Minibinder design against a DUF4070 domain-containing protein from Planctomycetota

Target sequence: MVARGMNKTWFCQASISVADDPEVLDWAARAGCRMIFIGIEAEDIDALTEVNKRLNLKKGASAYQETFDRIHASGIAVLGAFIFGMDSDTPEALFRRAEFMVNSDVDAMQLTTMTPLPGTRLFQRLEEEGRLLYANFPNDWAHYDLTKLVHRPKSMPPDELWDIIRQCTERVYDLRTLKTKARRTLETTGSMEATEFAYRTNINYRNIGLALGTLV

Starting binder: HSISLQSLFQFFLFQLMSGSVSIDLVKLLKKLFREFFEHGGKNFEEFRKEVKKEFKEFIEKHPDEDPEFIEQIYEQFLAFFEELYETMRRRNQ

A model of the two together, with the target as the first chain:
């Protein structure tokens, strides 16, 4: 577990299995932790298999609510990271993932578009498969500024995937949704500090989406 | 072998949670992202000077924003782009 922001209300990064250790959660809360960042990625098994998230596969998507409940019992909010645009993703799966993010008790959400950054294994794989849209280097590096897809997804055209991700981002970070989540965070954690931290985090991601006109 | 740029990007996003991220700050980050990629990472020292200038001007123009937080974002932004620059240089070789 990696701690951040040690001089104020702080957060840490952990695997989903941290919920199985109530003594660690209680110790973290007493030390000032109010939010735990967990790479949730997706709620379905096909998506979890694609990213090879061993711990998430072990628990299954239906067990996420138990995980949230255990963390909330220590007065700690959950920041979940979700990946959109994996090769196994269909339009239906993407919209289901957005609805899961909205309707579950995850408190704050980082919506990440899968994109091939230079130097990553994903970039290397997509290059080897001939799926980079812009591969005449060095001139084509100008396309890799995170404002558009630079690869061909397997399940749909790149413009369709981008549009669906925009729609999901708008659904997830709708201001009414974020306010409803903040009320729920206070109910489940009993902590105004955790609630304010989770809400500010959601507003930060919303502002990123608004300023870019696209996904984060 | 090398540290994932995705991991560095995630650490950058972590730093954003230590403060309030205004729309104007995100617009600055987007502008600098675009400028880096438009030049193909050819002159990182010139880019470093531009980033420093832009963040200094941002702090001056936004007195209601926390300058310590903005300086932390500046440092993490440069760290990410320095690693990205080195990755792109190796690729271009």
């Amino acid at each position: 577990m990696v701690a951040r922001g040690m001089n104020k209300t702080w957060f840490c990064q952990a695997s989903i299995s941290v919920a199985d250790d109530p003594e660690v959660l209680d110790w973290a809360a007493r030390a000032g932790c109010r939010m735990i960042f967990i790479g949730i990625e997706a709620e379905d098994i096909d998506a979890l298999t694609e990213v090879n998230k061993r711990l998430n596969l072990k628990k299954g998507a239906s067990a996420y609510q138990e995980t949230f409940d255990r963390i909330h019992a220590s007065g700690i909010a959950v920041l979940g990271a979700f990946i959109f645009g994996m090769d196994s993703d269909t339009p239906e799966a993407l919209f289901r993932r957005a609805e899961f993010m909205v309707n579950s008790d995850v408190d704050a959400m980082q919506l990440t578009t899968m994109t091939p950054l230079p130097g990553t294994r994903l970039f290397q794989r997509l290059e080897e498969e001939g799926r980079l849209l812009y591969a005449n280097f060095p001139n084509d590096w100008a396309h890799y500024d995170l404002t558009k897809l630079v690869h061909r997804p397997k399940s749909m055209p790149p413009d369709e995937l981008w549009d669906i991700i925009r729609q999901c981002t708008e659904r997830v970070y709708d201001l009414r949704t974020l306010k409803t989540k903040a009320r729920r965070t206070l109910e489940t954690t009993g902590s105004m500090e955790a609630t304010e931290f989770a809400y500010r985090t959601n507003i930060n991601y919303r502002n990123i989406g608004l300023a870019l006109g696209t996904l984060v | 072998h090398s540290i994932s740029l995705q991991s560095l990007f995630q650490f950058f996003l972590f730093q954003l949670m230590s403060g309030s991220v205004s729309i104007d700050l995100v617009k600055l980050l987007k502008k600098l992202f675009r400028e880096f990629f438009e030049h193909g990472g050819k002159n990182f020292e010139e880019f470093r000077k531009e980033v420093k200038k832009e963040f200094k001007e941002f702090i001056e123009k936004h007195p209601d924003e926390d300058p310590e937080f903005i300086e932390q974002i500046y440092e993490q932004f440069l760290a990410f782009f320095e690693e990205l620059y080195e990755t792109m240089r190796r690729r271009n070789q």

The starting binder is a helical protein of 93 residues. Its first helix meets Phe11, Phe37 and Leu146 of the DUF4070 target. The end of that helix, the following loop and the start of helix 2 lie along the target helix spanning Arg200 to Leu212. Further on, helix 2 covers the target between Trp141 and Leu146, while helix 4 reaches target Pro118, Glu127 and Trp141. Nothing here has been assayed: both the structures and the effects on binding are model predictions.

Design 1, Met17→Phe + Ser22→Ala + Arg91→Lys, ranks worse than the starting binder, which serves as the incumbent. Binder Met17 originally rests against target Thr201 and Tyr205, Arg91 forms a salt bridge to target Glu127, and Ser22 only grazes the surface. The variant cannot be placed reliably, so its contacts offer no explanation.

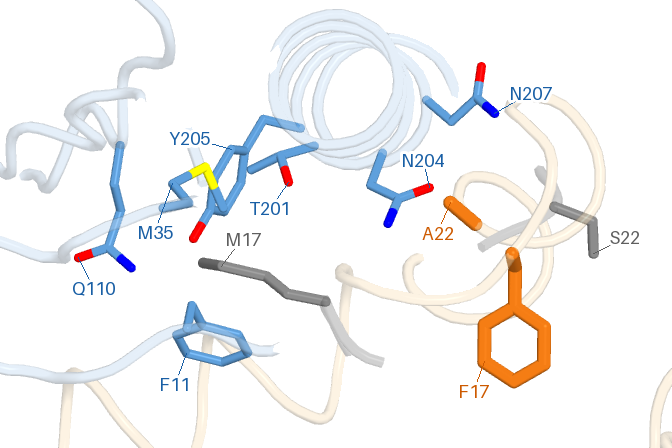
Met17→Phe and Ser22→Ala overlaid on the earlier pose near target Thr201, Tyr205 and Asn207, with old side chains gray, new ones orange and target residues blue. Here and below, any dashes link polar atoms that lie close in one sampled model; the text counts only contacts that most of the models share.

Design 2, Leu13→Gln + Gln15→Tyr + Phe37→Leu, ranks about level with the incumbent and is not kept. In helix 2, Leu37 retains target Trp141 and adds Pro118, but gives up the ring's contacts with Ala142, Tyr144 and Asp145. Binder Gln13 reaches target Thr112, while Tyr15 finds no lasting partner. The binder shifts and loses contacts with target Asn204 and Ile208, so gains and losses may cancel.

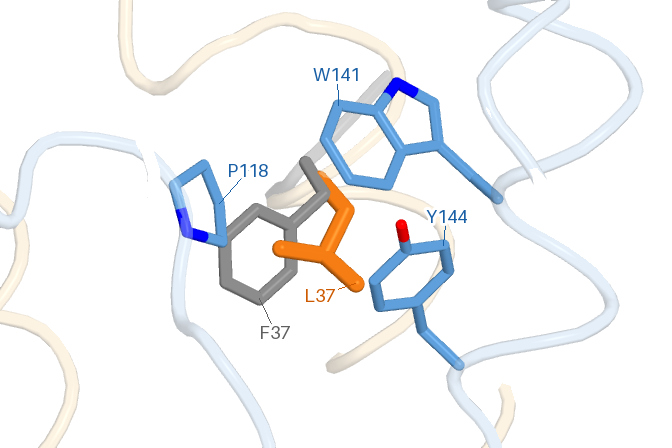
Phe37→Leu beside target Pro118, Trp141 and Tyr144, with the old binder overlaid on the new pose.

Design 3, Met17→Val + Arg91→Gln, underperforms in silico. Valine is shorter than the methionine that lies against target Tyr205, and neutral glutamine cannot form a salt bridge with target Glu127. Either could matter, but there is no dependable model of the complex to check.

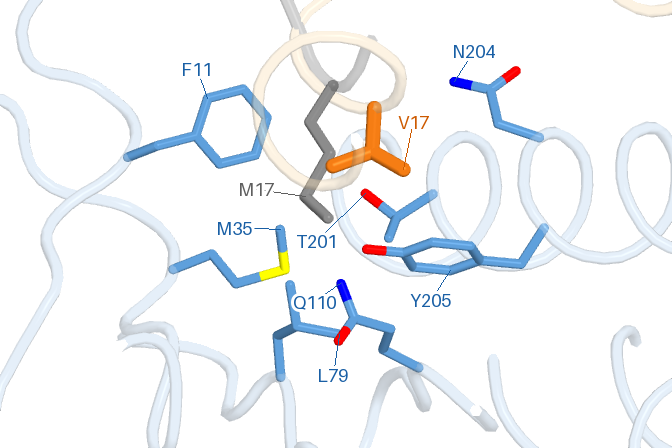
Met17→Val among target Phe11, Gln110, Thr201 and Tyr205.

With Leu16→Ile + Arg91→Phe, design 4, predicted affinity falls. Binder Leu16 hydrogen-bonds through its backbone to target Asn204, and a β-branched isoleucine might disturb that part of helix 1. Phenylalanine at 91 removes the charge facing target Glu127. The new pose is uncertain, leaving both ideas as conjecture.

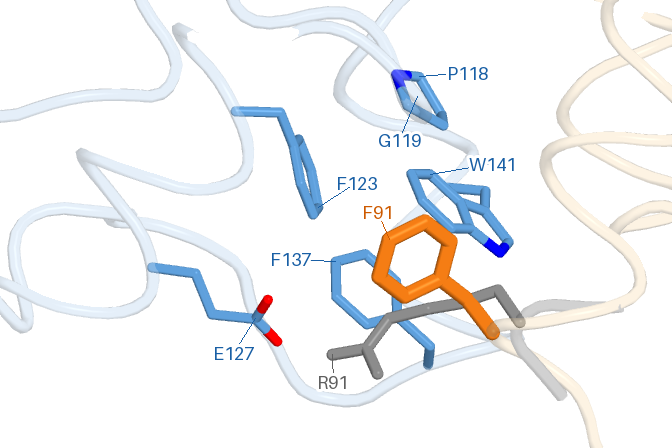
Arg91→Phe near target Phe123, Glu127, Phe137 and Trp141.

Design 5, Gly19→Tyr + Lys27→Val + Asn92→Met, ranks far worse. In the incumbent, the backbone of loop residue Gly19 bonds to target Asn204, Asn92 bonds to target Trp141, and Lys27 hardly meets the target. Glycine allows turns that other residues resist, so tyrosine may distort the loop, although the variant yields no trustworthy pose to show this.

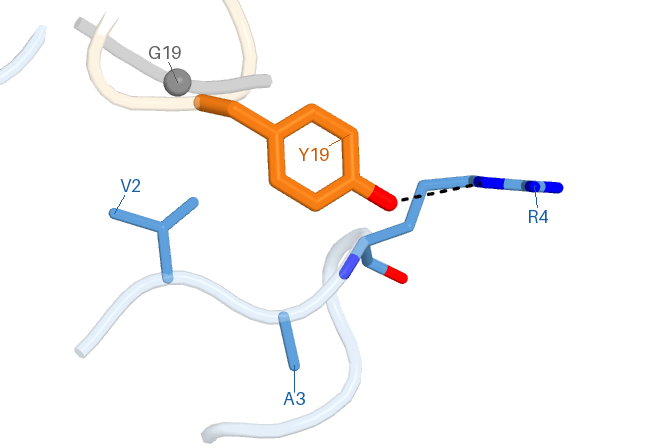
Gly19→Tyr with target Val2, Ala3 and Arg4.

Design 6, Leu13→Ile + Phe37→Ile, is computed to be unfavorable. Binder Leu13 has only marginal contact beforehand, whereas binder Phe37 spreads over target Trp141, Ala142, Tyr144 and Asp145. Both replacements put β-branching into helices, a possible cost, but the model does not settle on a binding mode.

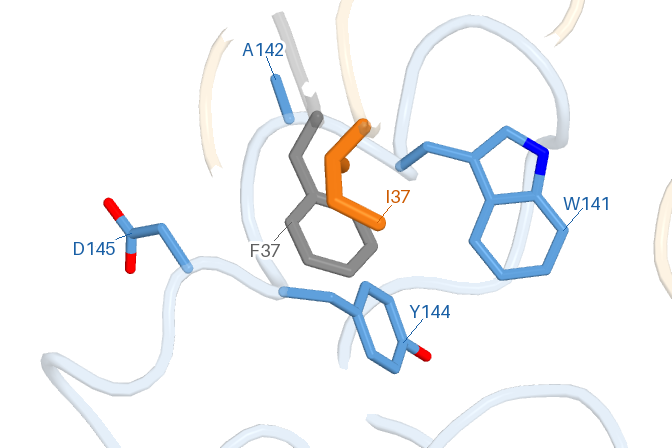
Phe37→Ile facing target Trp141, Ala142, Tyr144 and Asp145.

Design 7, Phe14→Leu + Lys30→Leu + Phe37→Tyr, leaves predicted affinity about unchanged, and the starting binder remains the incumbent. Binder Leu14 touches target Phe11 and Phe37 as the phenylalanine does. Binder Leu30 exchanges a hydrogen bond to the backbone of target Leu212 for packing against Ala211 and Leu212. The tyrosine keeps the old ring contacts and bonds to the backbone of target Tyr144, with no net gain for the combination.

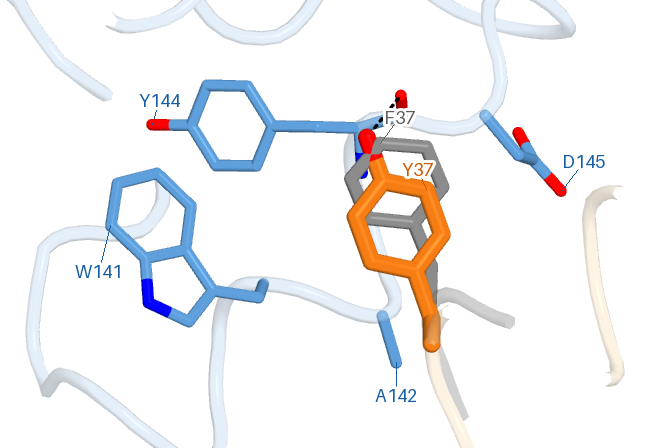
Phe37→Tyr alongside target Trp141, Ala142, Tyr144 and Asp145.

Design 8, Phe14→Asn + Arg91→His, ranks better and becomes the incumbent. In helix 4, His91 trades the salt bridge with target Glu127 for a hydrogen bond, stays against Trp141 and adds Phe137. A compact polar ring may suit this mixed acidic and aromatic patch. In helix 1, Asn14 keeps target Phe11 but loses target Phe37. The effects of the two replacements cannot be separated.

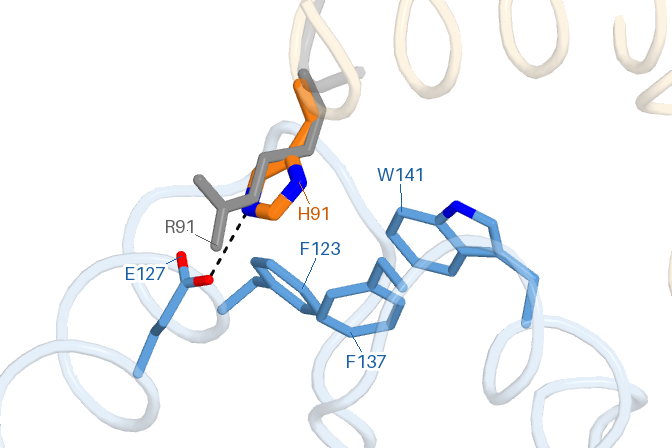
Arg91→His with target Phe123, Glu127, Phe137 and Trp141.

With Leu5→Pro + Met17→Gly + Val26→Ala, design 9, predicted affinity rises, and all three replacements are carried forward. Binder Gly17 only skims the target helix on which methionine rests, Ala26 loses target Ala211, and position 5 stays peripheral. The gains lie elsewhere: binder Leu13 packs against target Gln110 and makes a backbone hydrogen bond to Tyr205, while binder Asn14 bonds to target Gln110. Removing bulk plausibly lets helix 1 sit closer.

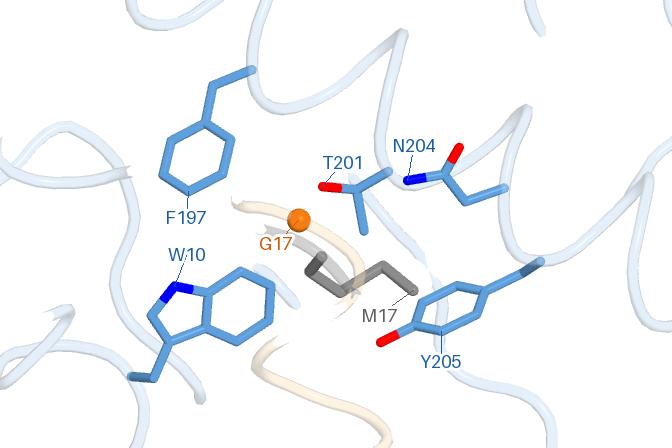
Met17→Gly near target Phe197, Thr201, Asn204 and Tyr205.

Design 10, Ser22→His + Met88→Trp, underperforms design 9 in silico by a wide margin. In the binder loop, His22 gains target Ile208, but Trp88 in helix 4 touches only target Trp141, whereas methionine spans both Pro118 and Trp141. The binder adopts a different pose, suggesting that the old one cannot accommodate one or both larger side chains.

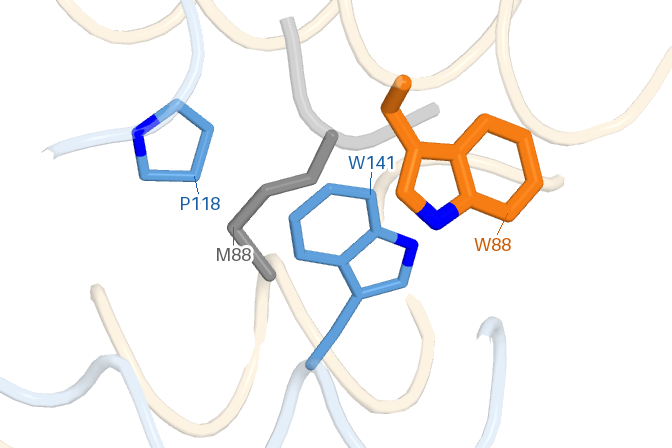
Met88→Trp beside target Pro118 and Trp141.

Design 11, Leu16→Met + Val21→Leu, ranks worse. Binder Met16 keeps the backbone bond to target Asn204 but loses leucine's contact with Ile208, while binder Leu21 has the same partners as valine. The pose shifts toward target Ala211, and binder Ala26 also parts from target Ile208. Poorer coverage of that hydrophobic side chain is a possible cause.

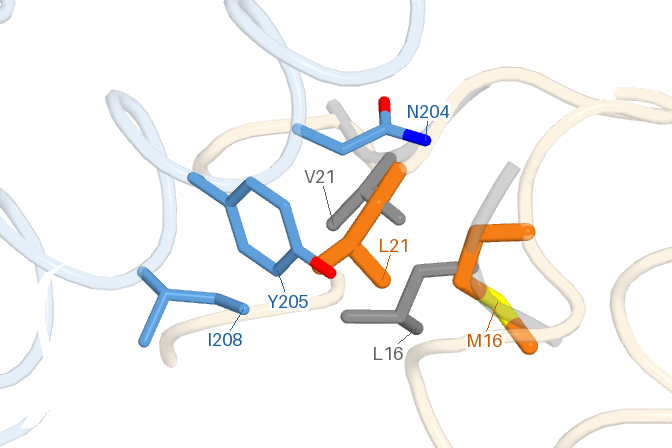
Val21→Leu and Leu16→Met around target Asn204, Tyr205 and Ile208.

Design 12, Gly19→Glu + Phe37→Met, is computed to be strongly unfavorable. Binder Glu19 touches target Ile203 but lacks glycine's backbone bond to Asn204. Binder Met37 stays on target Trp141 and Tyr144. As the binder shifts, its Gln10 and Leu13 lose their hold on target Gln110. Taken with design 5, this suggests that the loop depends on glycine at 19.

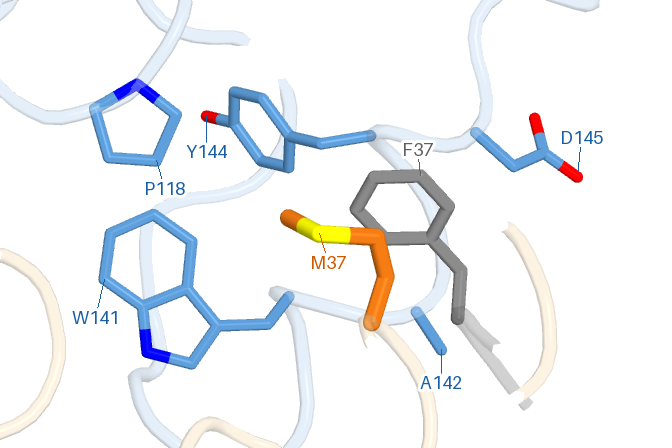
Phe37→Met with target Pro118, Trp141, Ala142, Tyr144 and Asp145.

Design 13, Phe37→Met + Asn92→Phe, outperforms the incumbent in silico and takes its place. At the end of helix 4, Phe92 gives up a hydrogen bond to target Trp141 for aromatic packing against Phe123 and Trp141. Binder Met37 covers less than the old ring, but binder Phe33 and Arg34 take up contact with target Asp145. Since Met37 also appears in design 12, Glu19 is the likelier cause of that drop.

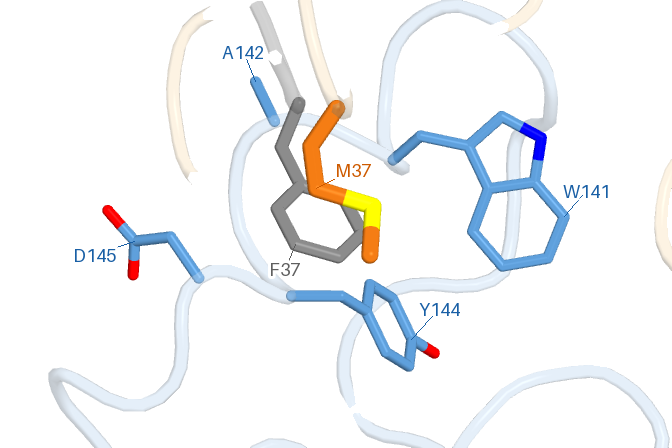
Phe37→Met next to target Trp141, Ala142, Tyr144 and Asp145.

With Ser20→Asn + Val21→Leu + Ile23→Leu, design 14, predicted affinity rises, making this the incumbent. In the binder loop, Asn20 lies against target Arg200 and hydrogen-bonds to it, where serine scarcely reaches. Binder Leu21 keeps its backbone bonds to target Asn204 and Asn207 and adds Ile208, while Leu23 has the same partners as isoleucine. The loop probably fits the target helix more closely. The presence of Leu21 here also points to Met16 as the more likely liability in design 11.

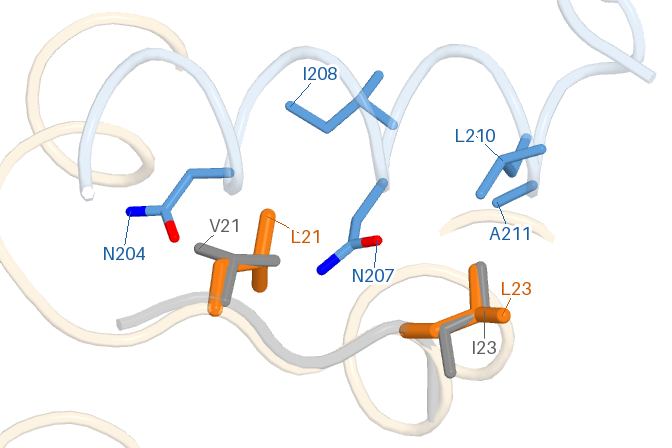
Val21→Leu and Ile23→Leu along target Asn204, Asn207, Ile208 and Leu210.

Design 15, Gln6→Glu + Leu78→Met + Phe92→Asn, ranks about the same and is not adopted. Binder Glu6 gains target Thr120 and a bond to the backbone of Arg121, and binder position 78 stays off the interface. Restoring Asn92 brings back the hydrogen bond to target Trp141 and contact with Pro138. Either residue may serve at 92, unless the other replacements mask a loss.

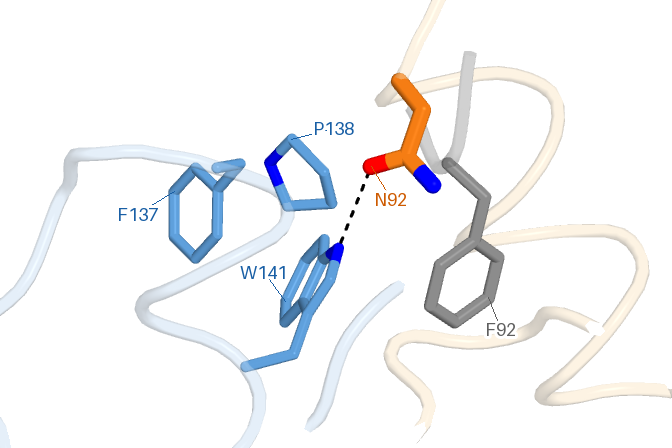
Phe92→Asn near target Phe137, Pro138 and Trp141.

With Asn14→Glu + Leu23→Phe, design 16, predicted affinity falls sharply. Binder Glu14 turns to target Gln13, abandoning target Phe11, Phe37 and Gln110. Binder Phe23 meets target Leu212 instead of Asn207 and Leu210, and the backbones of binder Leu16 and Gly19 lose their bonds to target Asn204. A charge beside aromatic rings, extra bulk at the start of helix 2, or both could be responsible.

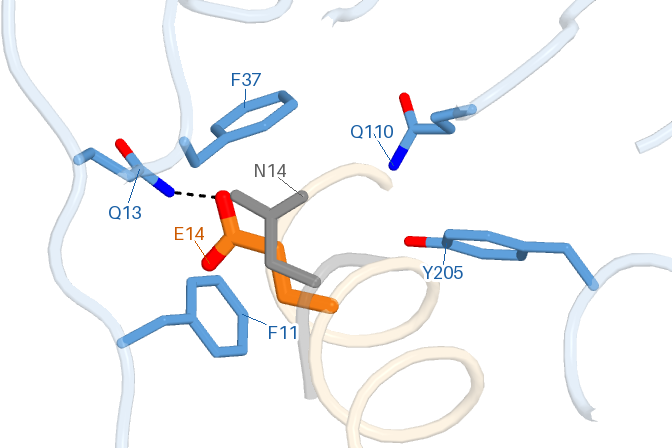
Asn14→Glu among target Phe11, Gln13, Phe37 and Gln110.

The best overall is design 14, which ranks far better than the starting binder and has a confidently predicted interface. It combines the replacements of designs 8, 9, 13 and 14.

Final binder: HSISPQSLFQFFLNQLGSGNLSLDLAKLLKKLFREFMEHGGKNFEEFRKEVKKEFKEFIEKHPDEDPEFIEQIYEQFLAFFEELYETMRRHFQ

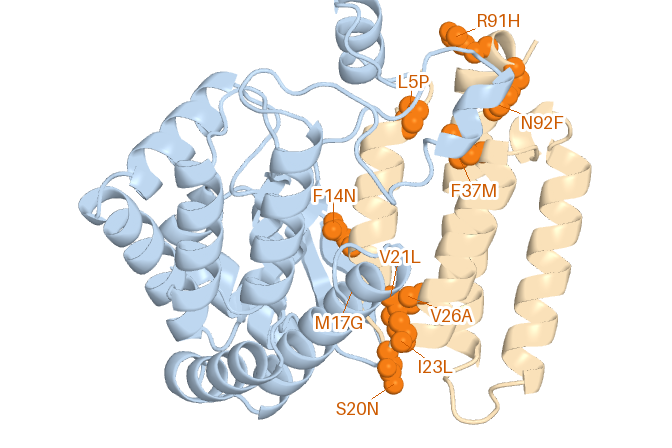
The whole final complex, with the target pale blue, the binder pale orange and side chains that differ from the start as orange spheres.

The predictions favor a binder that fits closely along the target helix from Arg200 to Leu212. The backbones of binder Leu16, Gly19 and Leu21 bond to target Asn204, and the two leucines cover target Ile208. Around them, the preferred binder has glycine at 17, a small residue at 26, an amide at 20 for target Arg200, and an aliphatic side chain at 23. In helix 1, neutral polar Gln10 and Asn14 bond to target Gln110. The other main patch, around target Trp141 and Pro118, takes largely hydrophobic side chains at binder 37, 84 and 88. Nearby, histidine is the favored residue at 91, and either phenylalanine or asparagine appears workable at 92.

The predictions disfavor designs that replace binder Gly19, put methionine or isoleucine at 16 or phenylalanine or valine at 17, bring an acid to 14, or add large rings at 22, 23 or 88. Isoleucine at both 13 and 37 also fares poorly. Every replacement is tested alongside others, so each preference for a single position remains an inference.